Designing a minibinder for a Prolixibacter transposase domain

The target is a transposase IS200-like domain-containing protein from Prolixibacter.

Target sequence: MGQSLAKLYIHLTFGTKNRAPSIIPALKPKLEVFIDGILEKLESPSIHTHVDPDHMHILFSLSKDQALATVVKAIKEQSTQWMKEQGIDAFAWQTGYAAFTVSSSNVDYLKKYILNQQEHHQKISFREEVEEFIKQYQILEYDGEYFWN

Starting binder: GSSSARSIAVPYNKKTRSLRIPIRVGHNLVVYNLAEKDFYDREETRQVLRNFGLTEEEIERVIAEAERKIA

All structures and binding outcomes here are computed predictions, not measurements.

We begin with Y32P. The binder's Y32, in its second strand, rests against target T101. When you put Y32P into the binder, predicted affinity falls sharply. No reliable pose emerges. Proline lacks a backbone NH and fits poorly in strands, so it probably distorts this one.

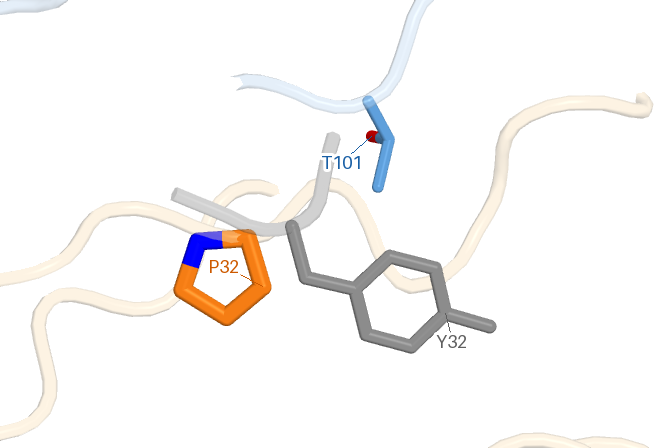
Y32P laid onto the baseline pose near target T101, with the old side chain gray, the new one orange and target residues blue. In every panel, a dashed line is a polar contact in that particular model; the discussion ignores those that don't recur across predictions.

Next is N33L/N51L. N33, in the second strand, hydrogen bonds with target T101. N51, in the second helix, bonds to the backbone of target K64 and L68 and touches Q66. For this pair, the model expects binding to fall steeply. The complex is left uncertain. Leucine side chains cannot hydrogen bond, which may matter at either site.

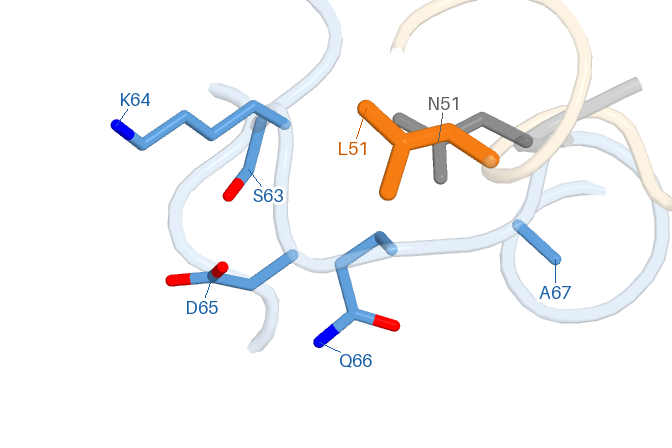
N51L laid onto the baseline pose, with target S63 through A67.

In V30F/D38F, the strand residue V30 starts out against target L68 and Y97, while D38, in the first helix, has no lasting target contact. For this variant, predicted affinity declines greatly. The model cannot place the binder with confidence. A ring at position 30 may crowd the interface, but either edit could be responsible.

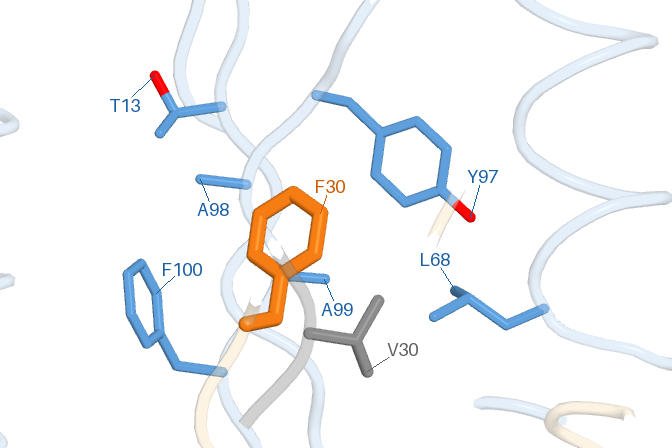
V30F laid onto the baseline pose, with target L68 and Y97 through F100.

N28Y changes a second-strand residue that touches target Y97 and hydrogen bonds to its backbone. With N28Y in the binder, predicted affinity drops a long way. There is no dependable pose to inspect, but tyrosine is likely too long and bulky to reproduce the small amide's bond.

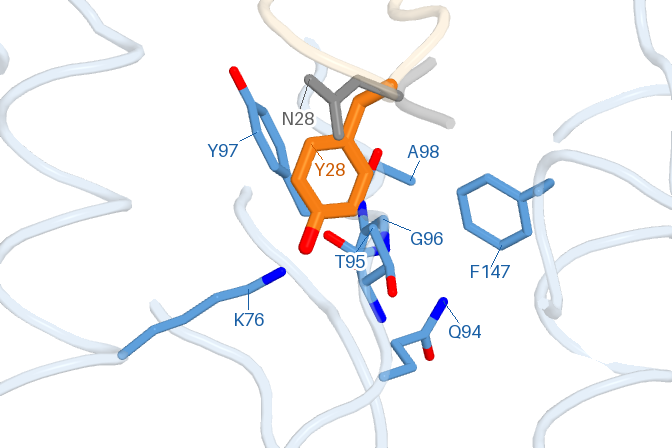
N28Y laid onto the baseline pose, with target Q94 through A98 and F147.

Y40Q alters a first-helix residue with no steady hold on the target. For Y40Q, the model expects binding to rise, and this becomes the baseline. Q40 makes no steady contact either, and binder L29 loses its contact with target A98. The contacts do not explain the gain.

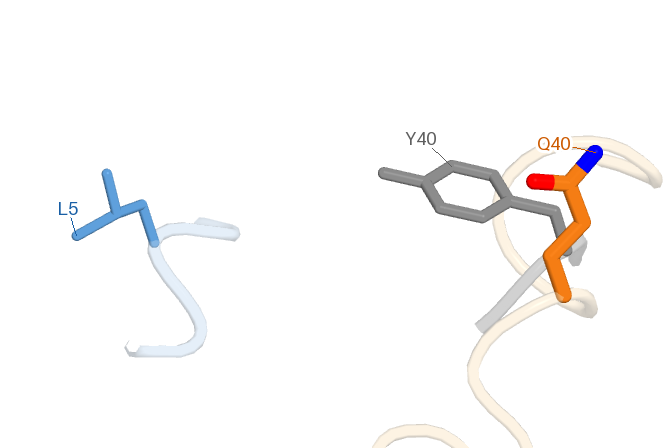
Y40Q, with target L5.

Now consider G26S/Y32Q. The backbone of G26, in a loop, hydrogen bonds to target Y146, and Y32 lies against target T101. For this variant, predicted affinity declines severely. No convincing pose is found. The loop may need glycine's flexibility, or the strand may need its aromatic ring; the pair cannot tell us which.

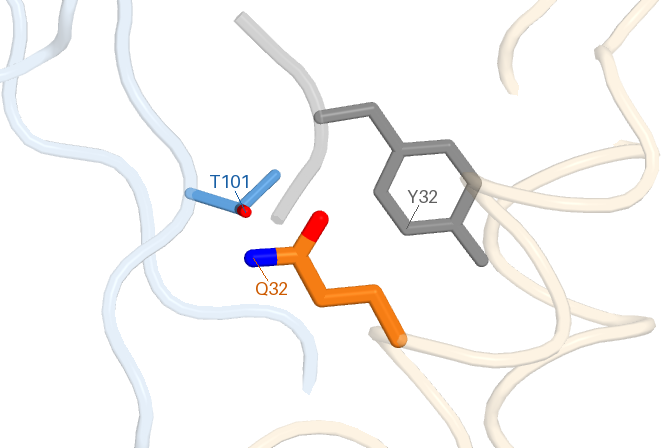
Y32Q laid onto the baseline pose, with target T101.

V30M replaces a valine that, in the current baseline, packs against target L68. When you make this edit, predicted affinity falls. M30 reaches target L68 and Y97, while binder L29 picks up target Y142 and binder V31 picks up target Y137. More contacts need not mean a better design. Plausibly, flexible methionine supports the strand less well than branched valine.

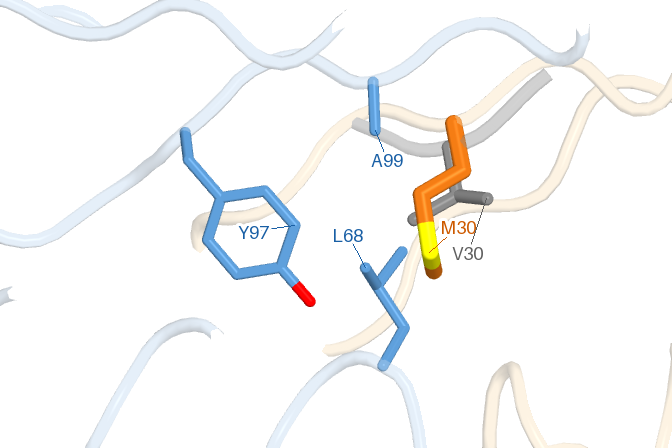
V30M, with target L68, Y97 and A99.

V31A shortens the neighboring residue. V31 pairs its backbone with target A99 and T101, as strands do in a sheet, and its side chain meets target F100 and I139. For V31A, the model expects binding to fall. A31 keeps these contacts and adds target Y137, and binder L29 gains target Y142, but binder N33 loses its bond to the target's T101 backbone. A lone methyl probably fills this hydrophobic site too sparsely.

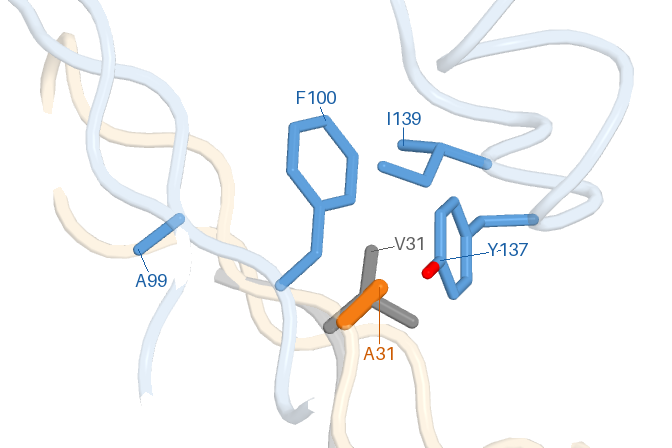
V31A, with target A99, F100, Y137 and I139.

V31I enlarges the same valine against target F100 and I139. For the V31I variant, predicted affinity holds steady, and the baseline keeps valine. I31 preserves both the backbone pairing and the packing. Elsewhere, a few contacts form with target Y97 and A98, while binder R24 loses its bond to target E141. Isoleucine is also branched and hydrophobic, and the site seems to tolerate its extra carbon without rewarding it.

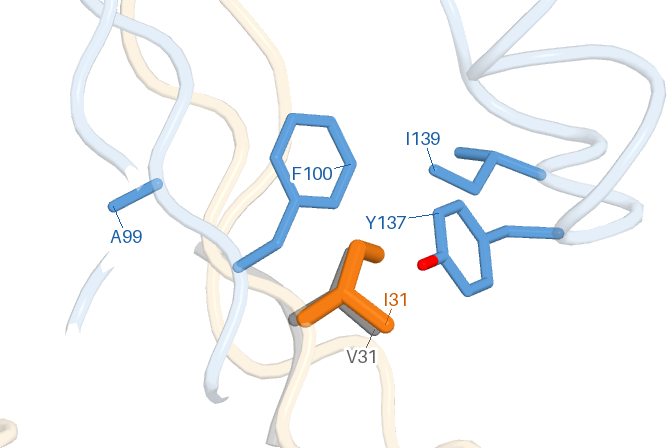
V31I, with target A99, F100, Y137 and I139.

In H27E/Q47E, the loop residue H27 initially touches target T95 and Y146 and bonds to the latter's backbone. Q47, in the second helix, only grazes target K64. When you put both edits into the binder, predicted affinity falls. The pose becomes uncertain. Losing histidine's ring against Y146 is one possible cause, although the second glutamate may contribute.

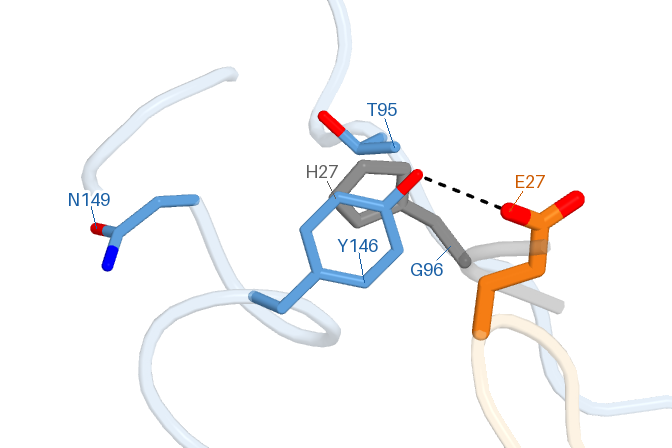
H27E, with target T95, G96, Y146 and N149.

V30A trims the valine that rests on target L68. For V30A, the model expects binding to fall sharply. It finds no trustworthy pose. Since both alanine and methionine do worse than valine, this position probably needs a compact, branched side chain that covers L68 and favors a strand.

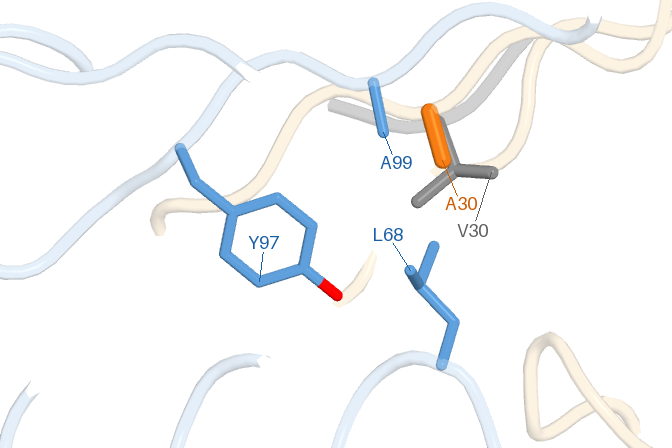
V30A, with target L68, Y97 and A99.

Next comes A9R/R20L. A9, in a loop, just brushes target E141. R20, in the first strand, lies on target Y137 and bonds to its backbone. For this variant, predicted affinity improves greatly, and both edits enter the baseline. R9 packs against target L140, and L20 against target Y137 and Q138. Binder P11 gains target Q138, and binder L29 gains target A98 and Y142, while binder R24, N33 and N51 each lose a hydrogen bond. Broader packing along the target's 137 to 142 stretch seems to outweigh those losses, though neither edit can be credited alone.

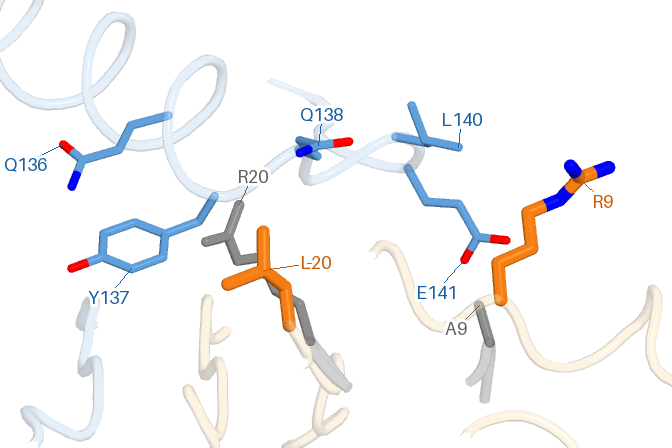
A9R/R20L, with target Q136, Y137, Q138, L140 and E141.

V31H changes the valine that pairs with target A99 and T101 and now touches target F100, Y137 and I139. With histidine here, predicted affinity falls steeply. No reliable complex emerges. A polar ring likely suits this hydrophobic site poorly, which fits the better showing of valine and isoleucine.

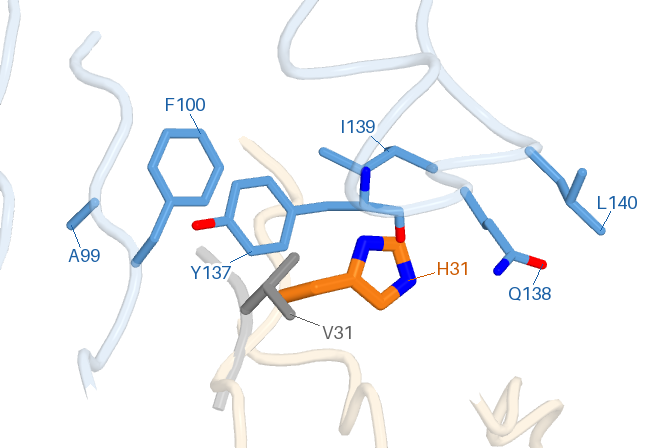
V31H laid onto the baseline pose, with target A99, F100 and Y137 through L140.

N51Q lengthens a helix residue that by now makes only glancing contact with target K64 and A67. For N51Q, the model expects binding to rise, and the edit joins the baseline. Q51 hydrogen bonds to the backbone of target S63 and Q66 and packs against K64, although binder F52 loses target L8. The extra methylene probably brings the amide within reach of this loop. Leucine, tried earlier alongside N33L, could not make such bonds.

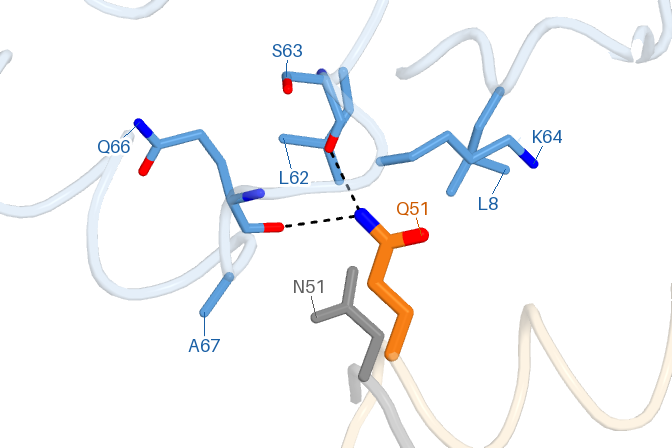
N51Q, with target L8, L62, S63, K64, Q66 and A67.

L20W puts a large ring where leucine meets target Y137 and Q138. For the L20W variant, predicted affinity declines, so leucine stays. W20 touches the same two residues, and binder L29 gains target F100. However, binder P11 loses target Q138, binder L29 loses target Y142, and binder V30 loses target Y97. The bulk may unsettle the surrounding fit.

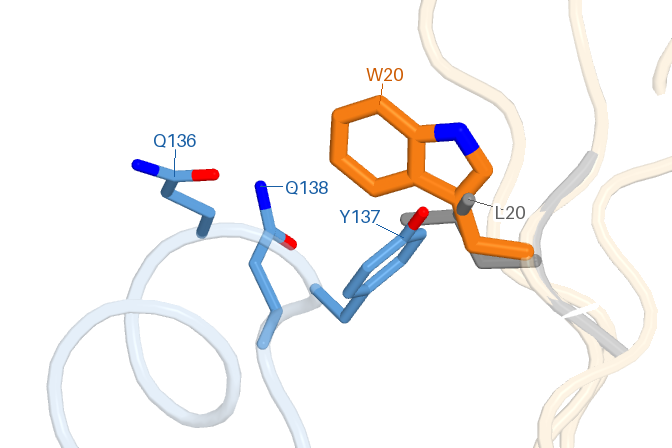
L20W, with target Q136, Y137 and Q138.

D38N removes a charge from a first-helix residue with no steady target contact. When you put D38N into the binder, predicted affinity falls, and aspartate is kept. N38 also makes no lasting contact. A few contacts form elsewhere, but binder V25 loses target I139 and binder E44 loses its salt bridge to target K64. The effect is presumably indirect, and the contacts leave its cause unclear.

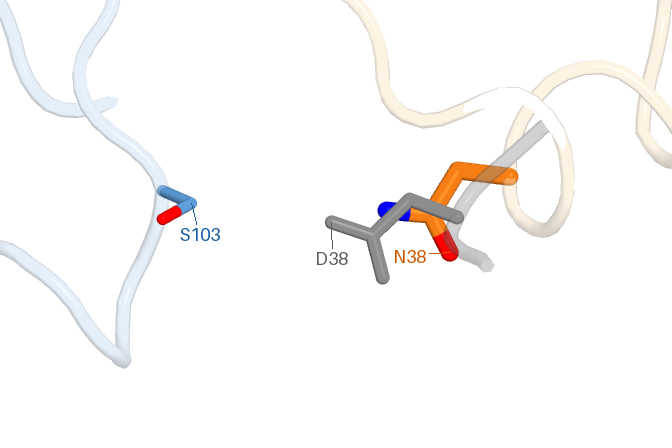
D38N, with target S103.

The best design overall carries A9R/R20L/Y40Q/N51Q. It is predicted to bind far better than the starting design, with a confidently modelled interface.

Final binder: GSSSARSIRVPYNKKTRSLLIPIRVGHNLVVYNLAEKDFQDREETRQVLRQFGLTEEEIERVIAEAERKIA

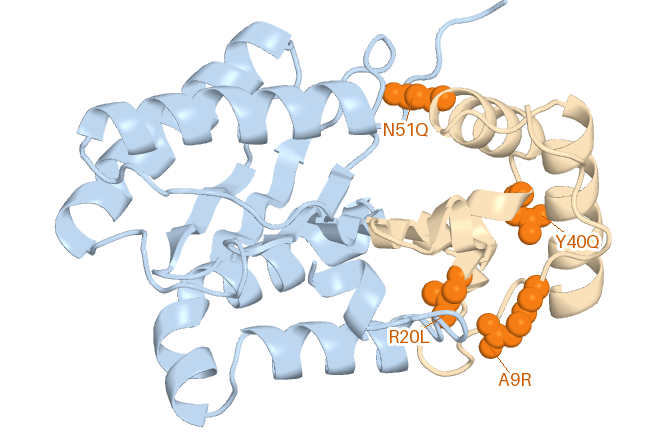
The final complex, with the target pale blue, the binder pale orange and the side chains that differ from the start as orange spheres.

The predictions favor a binder whose second strand pairs with the target's strand at Y97, A99 and T101. Along that binder strand, they favor a small amide at 28, valine at 30 against target L68 and Y97, and valine or isoleucine at 31 against target F100, Y137 and I139. Binder L29 sits among target A98, I134, I139, Y142 and F147, and binder Y32 and F52 flank target T101, although L29 and F52 were never varied.

On one side of this core, the predictions favor the pairing of binder R9 and L20 against target Y137, Q138 and L140. On the other, they favor glutamine at binder position 51, long and polar enough to reach the backbone of target S63 and Q66. Away from direct contact, they prefer glutamine to tyrosine at 40 and aspartate to asparagine at 38. They argue against proline at 32, large rings at 20 and 28, alanine or methionine at 30, and alanine or histidine at 31.